# Mutating a minibinder against the flagellar export chaperone FliS

Target, FliS from Phycisphaerae: MLPNATTYRTTDVTTASPSQRRLMLLEGALTAAKSLRSAHAGRDFEAIAEHGSHCRSILIALMTELDASSDRRLADQLSSLHAWLWQQVASASAAEDLDDPITILTQQRDAWREAVELLRGATAGDSGPAGPVDVAG

Starting minibinder, 91 residues: SESEFKEQIALFIEFLITLMFKFRYLRKKKGNPKKLKELLNELEEIAPSAPPEFRPLIEEAIKIFKKYKDNPEEFEKEMEEILKKMISFLQ

Predicted complex (target, then binder):
């Protein structure tokens, strides 16, 4: 049995696997952190409030999702570290204060992207879909 | 299973990246020895949970954290090399 384009579509936000959901959260947090850095550089205080709140909300989700699916000890320690990252985002007062948070999130996202792509390769085998949605596989 | 191993590696990389930056941050803020030792203890507490293939890298990281005062620039370089090695386990 080979995974197909239908499997790909059913892994949207509401049905994503825990690993895919964590990758999506990391991508969202990274995007929000970059927008926050740009808002600081432009002194756009409304955008600072908006993107800062968005980024921090996603960091909270990262802590919550981890608690549900991992070794409890690692989950607790990683959640504590993400709380520290939340504080770094909350306390930023200039664009450069977001450089470390963005680097952290980029590397976390890259690691999870590799893990998710390897899992898809191990189970999917790309044998079927010409265009993933146009032809029934 | 390999999928479980890759997910475990990603979690440890996520943990270590964040720990490294928090350690660097605390060091810049006057090098509070108590808080830096607490981070080292967190790393040591996690080490037994790591897959056996991964433990030599975590032990190497612990040695580097213990030497943080000797040469800050060397600390940063050595930690980046550890992260590269950990990422290679995903490939």
């Amino acid at each position: 049995m080979l995974p197909n384009a239908t499997t790909y579509r059913t892994t949207d936000v509401t049905t994503a696997s825990p690993s895919q959901r964590r990758l999506m959260l990391l991508e969202g947090a990274l995007t929000a952190a970059k927008s926050l850095r740009s808002a600081h550089a432009g002194r756009d205080f409304e955008a600072i409030a908006e993107h800062g709140s968005h980024c921090r909300s996603i960091l909270i989700a990262l802590m919550t999702e981890l608690d549900a699916s991992s070794d409890r000890r690692l989950a607790d320690q990683l959640s504590s570290l993400h709380a520290w990252l939340w504080q770094q985002v909350a306390s930023a007062s200039a664009a450069e204060d977001l450089d470390d948070p963005i680097t952290i999130l980029t590397q976390q996202r890259d690691a999870w992207r590799e893990a998710v792509e390897l899992l898809r390769g191990a189970t999917a085998g790309d044998s079927g879909p010409a265009g993933p949605v146009d032809v029934a596989g | 299973s390999e999928s479980e191993f890759k997910e475990q590696i990603a979690l440890f990389i996520e943990f270590l990246i964040t720990l490294m930056f928090k350690f660097r941050y605390l060091r810049k803020k006057k090098g509070n020895p108590k808080k830096l030792k607490e981070l080292l203890n967190e790393l040591e507490e996690i080490a037994p949970s790591a897959p056996p293939e991964f433990r030599p890298l975590i032990e190497e990281a612990i040695k580097i954290f213990k030497k943080y005062k000797d040469n800050p620039e060397e600390f940063e370089k050595e930690m980046e090399e550890i992260l590269k090695k950990m990422i290679s386990f995903l490939q």

The site is a largely helical face of FliS. Its nonpolar residues include Leu74, Leu78, Leu81, Trp84, Ile104 and Trp112, with polar Arg22, Gln77, Asp100, Gln107 and Gln108 among and around them. The binder lays helix 1 along this face, with smaller contributions from helices 2 and 4. All structures and binding effects described here are computed, not measured.

## Step 1: F15R + I17L

When F15R + I17L is introduced, the predicted complex is far weaker. In the starting helix 1, Phe15 rests against target Leu74 and Leu81, and Ile17 against target Ile104 and Gln107. The variant cannot be placed reliably, so its contacts are unknown. Burying a charged arginine among leucines is a plausible cost, though the mutations are not separated here. Both are dropped.

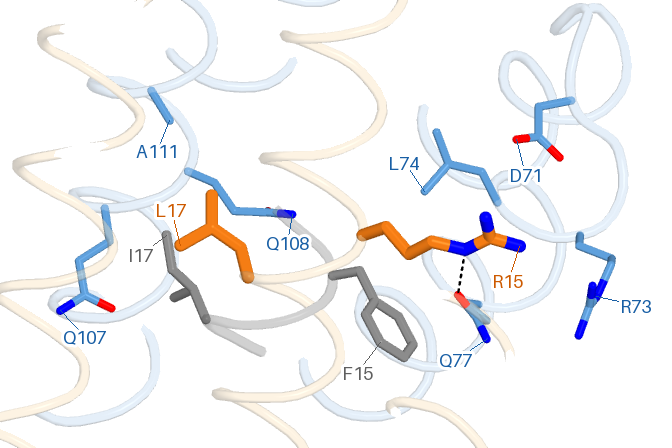
F15R + I17L near target Leu74, Gln77, Gln107 and Gln108, with old side chains gray, new ones orange and target residues blue. Dashes in these pictures mark polar contacts in a single prediction; only those that persist from model to model count as bonds in the text.

## Step 2: F12H

Put simply, F12H is predicted to make the binder hold FliS more tightly. Histidine keeps this helix 1 position's contact with target Leu74, and binder Phe15 now also reaches target Leu78. A smaller, more polar ring may let the neighbouring side chains settle better. F12H is carried forward.

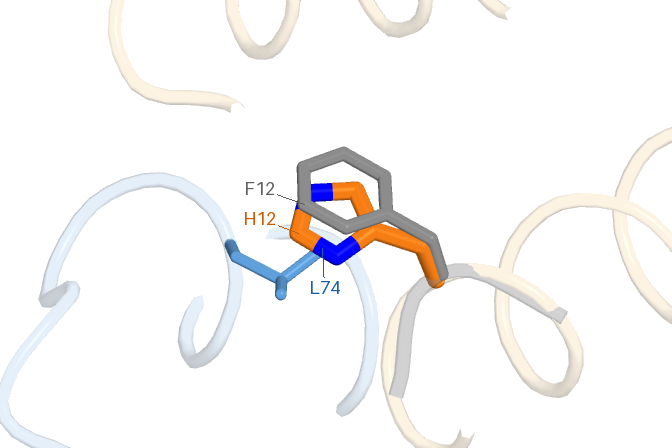
F12H beside target Leu74.

## Step 3: L83I

L83I leaves predicted binding about the same. Leucine and isoleucine both only graze target Gln107 from helix 4, so moving the side chain's branch point changes little at the interface. Leu83 stays.

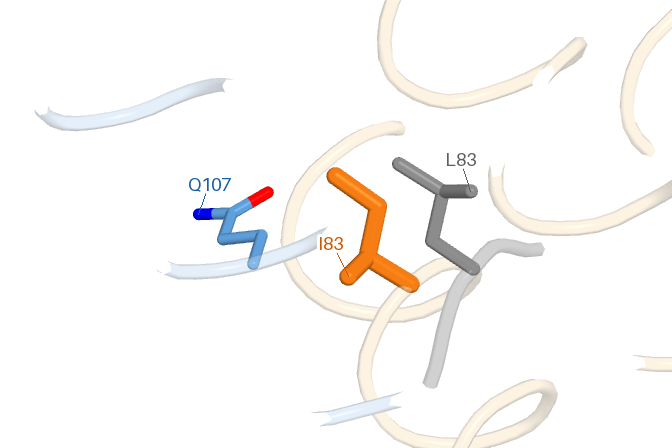
L83I beside target Gln107.

## Step 4: A10I

The A10I variant is predicted to engage FliS far less strongly than the best design so far. Ala10 in helix 1 sits against target Trp112. Isoleucine keeps that contact and adds target Ala115, but binder Glu7, Ile13 and Ile17 lose target Trp112, Ala111 and Ile104, respectively. The branched side chain probably props the helix away from a surface that alanine fits closely. Ala10 stays.

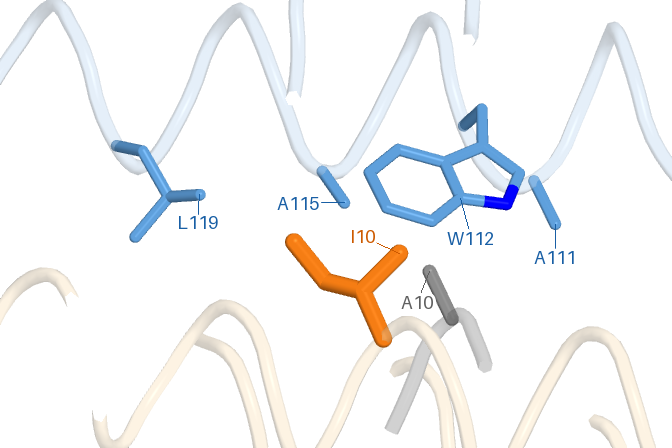
A10I with target Ala111, Trp112, Ala115 and Leu119.

## Step 5: I46Y

With I46Y introduced, the modelled complex is much weaker. Ile46 in helix 2 nestles against target Leu74 and Gln77, which tyrosine only brushes. Helix 1 gains some contacts but loses others, to target Trp84, Asp100 and Ile104. The long ring seems to fit poorly and to shift the wider interface. Ile46 stays.

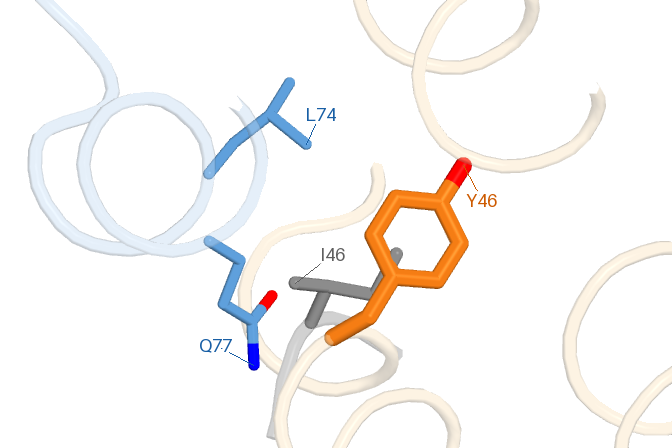
I46Y with target Leu74 and Gln77.

## Step 6: E14T + F15L

In short, E14T + F15L is expected to loosen the binder's hold. Glu14, midway along helix 1, forms a salt bridge with target Arg22 and hydrogen bonds with target His82 and Trp112. Threonine loses these while still touching target Leu78 and Gln108. Leu15 keeps Phe15's contacts with target Gln77, Leu78 and Leu81 but misses Leu74. Either smaller side chain could be responsible, and neither is kept.

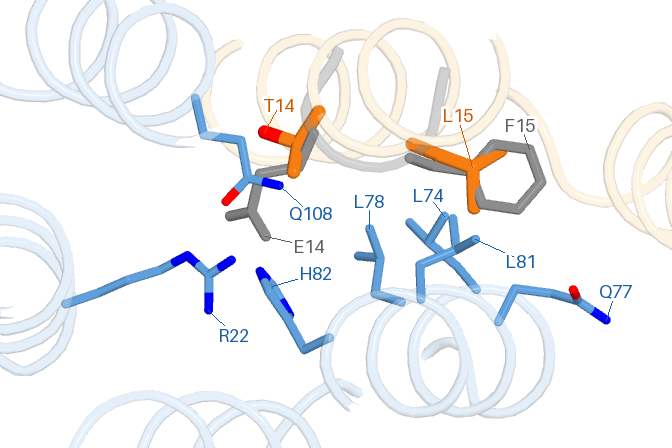
E14T + F15L with target Arg22, Leu74, Leu78, Leu81, His82 and Gln108.

## Step 7: L11M

L11M makes no real difference to computed binding. Leu11 in helix 1 touches target Leu74 and Trp112, and the longer, flexible methionine reaches Leu78 as well. Both suit this nonpolar patch, and the extra reach brings no clear benefit. Leu11 stays.

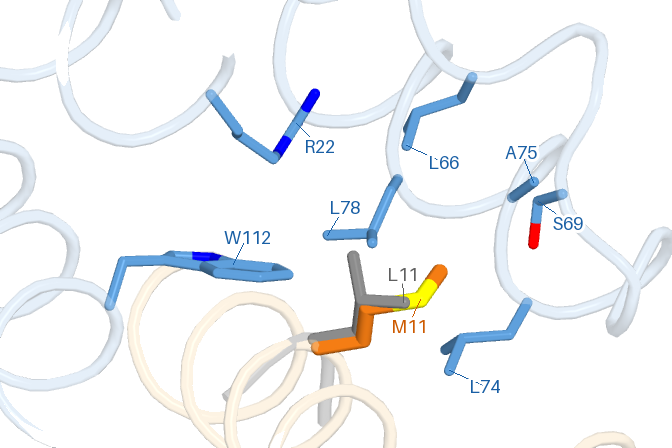
L11M with target Leu74, Leu78 and Trp112.

## Step 8: K6I

The K6I variant is predicted to bind more strongly than the best design so far. Near the start of helix 1, Lys6 only skims target Ala115 and Leu118. Isoleucine sits firmly against both and reaches Leu119, while binder Leu11 gains target Arg22. A compact hydrocarbon probably covers this nonpolar patch better than a mobile, charged lysine. K6I is carried forward.

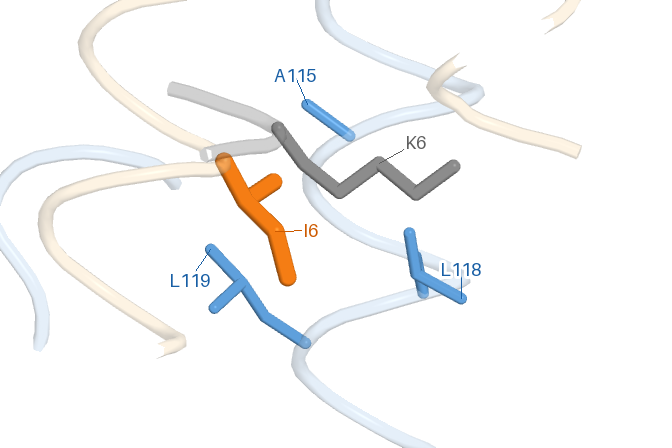
K6I with target Ala115, Leu118 and Leu119.

## Step 9: P48E

When P48E is introduced, the predicted complex is about as tight as before. Pro48 in helix 2 has no consistent target contact. Glutamate forms a salt bridge with target Arg73, but binder Ser49 loses its hydrogen bond to target Asp71. These changes may cancel, or an ion pair at the rim may simply be worth little in water. Pro48 stays.

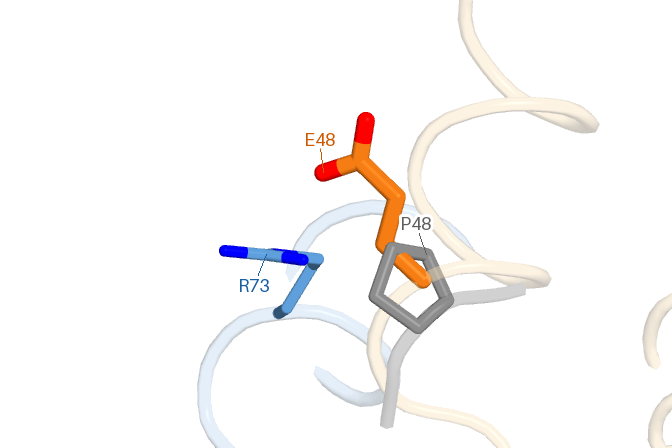
P48E beside target Arg73.

## Step 10: I17V

Put simply, I17V is expected to leave the binder sticking much as before. Ile17 touches target Ile104, Gln107 and Gln108, whereas the shorter valine keeps only Gln107. Gains elsewhere, including a salt bridge from binder Arg24 to target Asp100, may compensate. Ile17 stays.

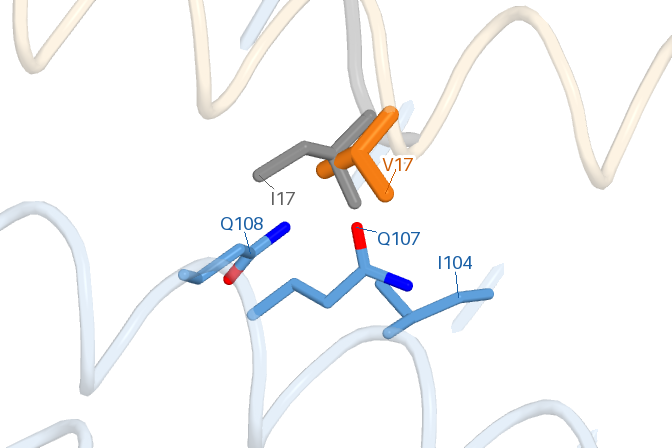
I17V with target Ile104, Gln107 and Gln108.

## Step 11: I17L + Q91S

I17L + Q91S makes predicted binding neither stronger nor weaker. Leu17 keeps target Gln107 and Gln108 but loses Ile104. At the binder's C terminus, serine gives up Gln91's contact with target Glu114. Since leucine appears tolerable at position 17, F15R becomes the likelier cause of the loss in step 1. Neither mutation is kept.

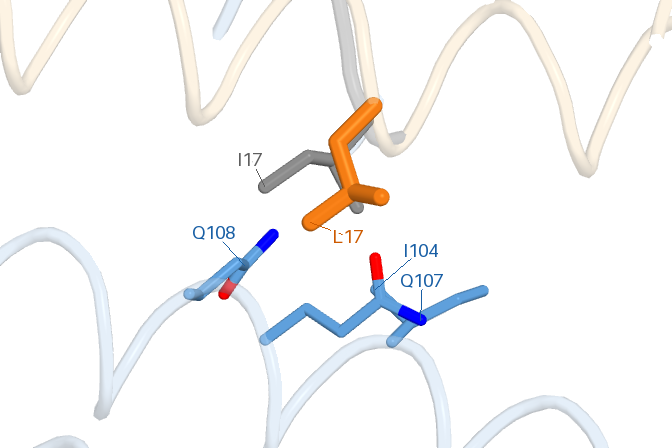
I17L with target Ile104, Gln107 and Gln108.

## Step 12: E14M

The E14M variant engages FliS about as strongly as the best design so far, by prediction. Methionine gives up the salt bridge to target Arg22 and the hydrogen bonds to His82 and Trp112. It instead lies against target Leu26 and Trp112 while keeping Leu78 and Gln108. Nonpolar contact apparently can replace the polar network, so lost charge alone is unlikely to explain step 6. Glu14 stays.

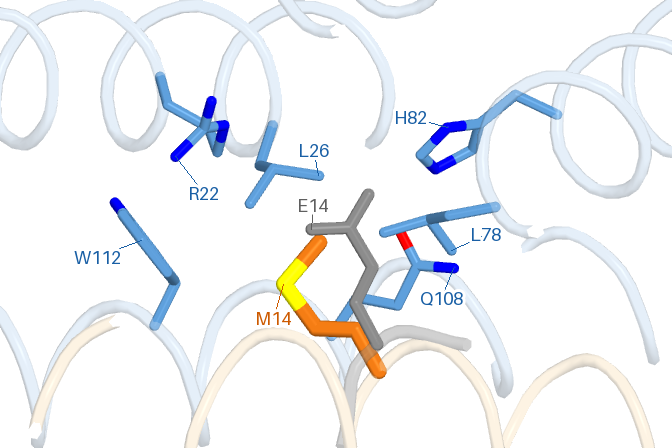
E14M with target Arg22, Leu26, Leu78, His82, Gln108 and Trp112.

## Step 13: K22I

Once K22I is introduced, the computed complex is weaker. Lysine and isoleucine both touch target Leu81 and Trp84 from helix 1, so the immediate contacts do not explain this. However, binder Ile17, Thr18 and Phe21 lose target Ile104, Trp84 and Asp100, respectively. Branching close to the backbone may displace the helix where a flexible lysine does not. Lys22 stays.

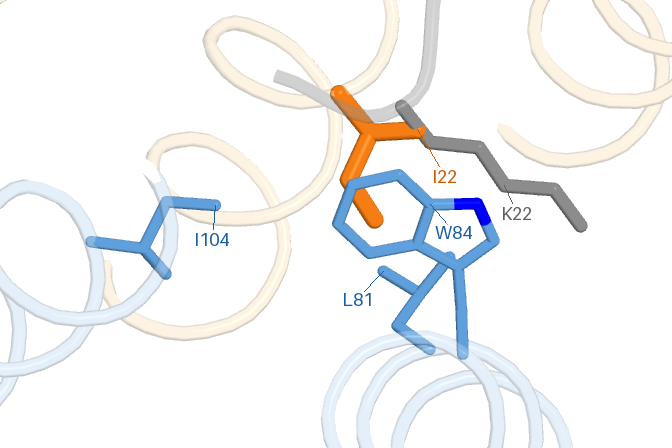
K22I with target Leu81, Trp84 and Ile104.

## Step 14: E7Q + T18L

Simply put, E7Q + T18L is predicted to make the binder stick more tightly. In helix 1, Thr18 touches target Leu81, Trp84 and Ile104 and hydrogen-bonds to Gln108. Leucine gives up that bond but extends to target His82 and Leu85, and the backbone of binder Glu14 now bonds to Gln108. Gln7 loses Glu7's hydrogen bond to target Ser19 and only grazes the surface. Leu18 filling a mostly nonpolar pocket is the more plausible cause, but neither mutation is tested alone. Both are carried forward.

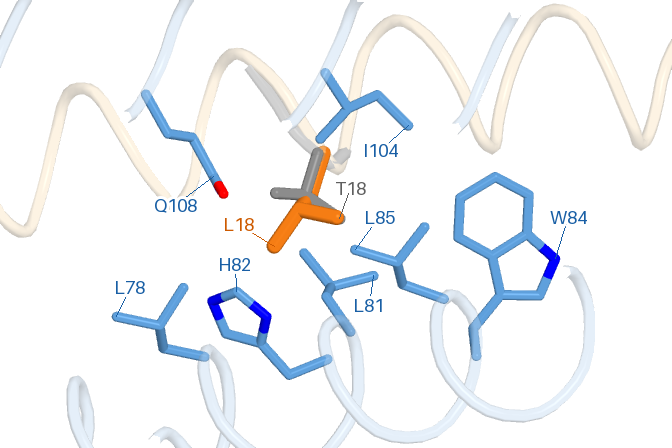
T18L with target Leu81, His82, Trp84, Leu85, Ile104 and Gln108.

## Step 15: E45D

E45D leaves modelled binding essentially unchanged. Glu45 in helix 2 forms a salt bridge with target Arg73 and touches Gln77. The shorter aspartate loses the bridge and hydrogen-bonds to Gln77 instead, suggesting that these polar contacts at the rim are interchangeable. Glu45 stays.

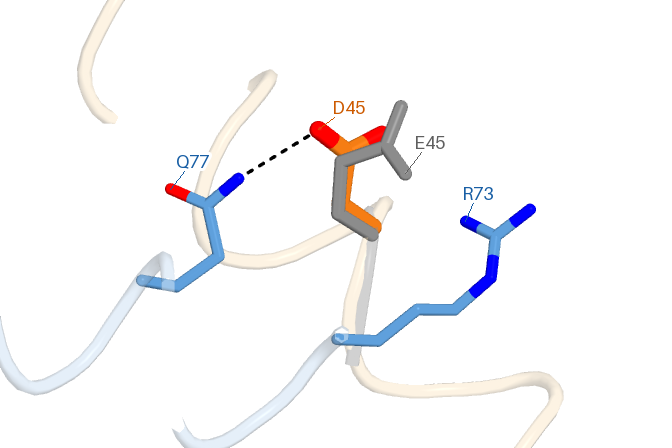
E45D with target Arg73 and Gln77.

## Step 16: S3N + I17H

The S3N + I17H variant is expected to bind less strongly than the best design so far. Asn3, at the start of helix 1, meets target Leu119 more fully than serine does. His17 keeps target Ile104 and Gln107 and hydrogen-bonds to the latter, but loses Gln108, as does the backbone of binder Glu14. A polar ring may fit worse here than aliphatic side chains do, though Asn3 could also contribute. Both are dropped.

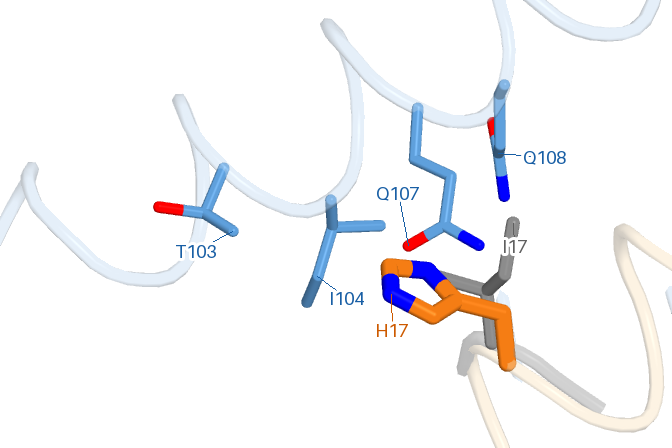
I17H with target Thr103, Ile104, Gln107 and Gln108.

## Step 17: S3E + Q7V

When S3E + Q7V is introduced, the predicted complex is about as tight as before. Ser3 only brushes target Leu119, whereas glutamate rests against it and hydrogen-bonds to target Thr123. Val7, like Gln7, skims target Ser19, Trp112 and Leu119. Both positions appear peripheral, and neither mutation is kept.

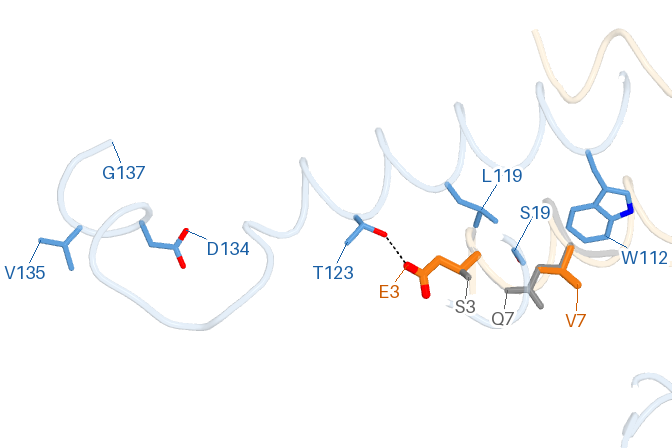
S3E + Q7V with target Ser19, Trp112, Leu119 and Thr123.

## The final design

The best design overall carries K6I + E7Q + F12H + T18L. Its predicted binding is far stronger than that of the starting design, and its interface is modelled with confidence.

Final sequence: SESEFIQQIALHIEFLILLMFKFRYLRKKKGNPKKLKELLNELEEIAPSAPPEFRPLIEEAIKIFKKYKDNPEEFEKEMEEILKKMISFLQ

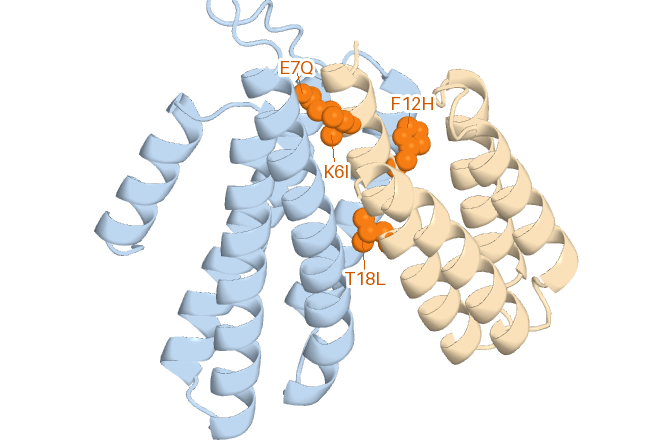
The final complex, with the target pale blue, the binder pale orange and side chains that differ from the start as orange spheres.

## What FliS wants from a binder

The predictions favor a closely seated helix 1 with nonpolar side chains matched to the available space. Binder Ile6 covers target Ala115, Leu118 and Leu119, and position 10 needs to stay small against target Trp112. Position 11 takes leucine or methionine, while histidine is favored over phenylalanine at 12, beside target Leu74. Position 14 accepts a long side chain, either glutamate reaching target Arg22 or methionine reaching target Leu26.

Further along, binder Phe15 lies against target Leu78 and Leu81, and position 17 tolerates isoleucine, valine or leucine beside target Gln107. Leu18, favored together with Gln7, fills the pocket by target Leu81, Trp84 and Leu85. Binder Phe21, Lys22 and Tyr25 surround target Trp84, and Ile46 adds compact contact with target Leu74 and Gln77.

The predictions argue against isoleucine at binder positions 10 or 22 and tyrosine at 46. Arg15, His17 and the pairing of Thr14 with Leu15 are also best avoided, though each comes from a double mutation. Adding or exchanging polar contacts at the rim, at positions 3, 45 or 48, brings no predicted gain.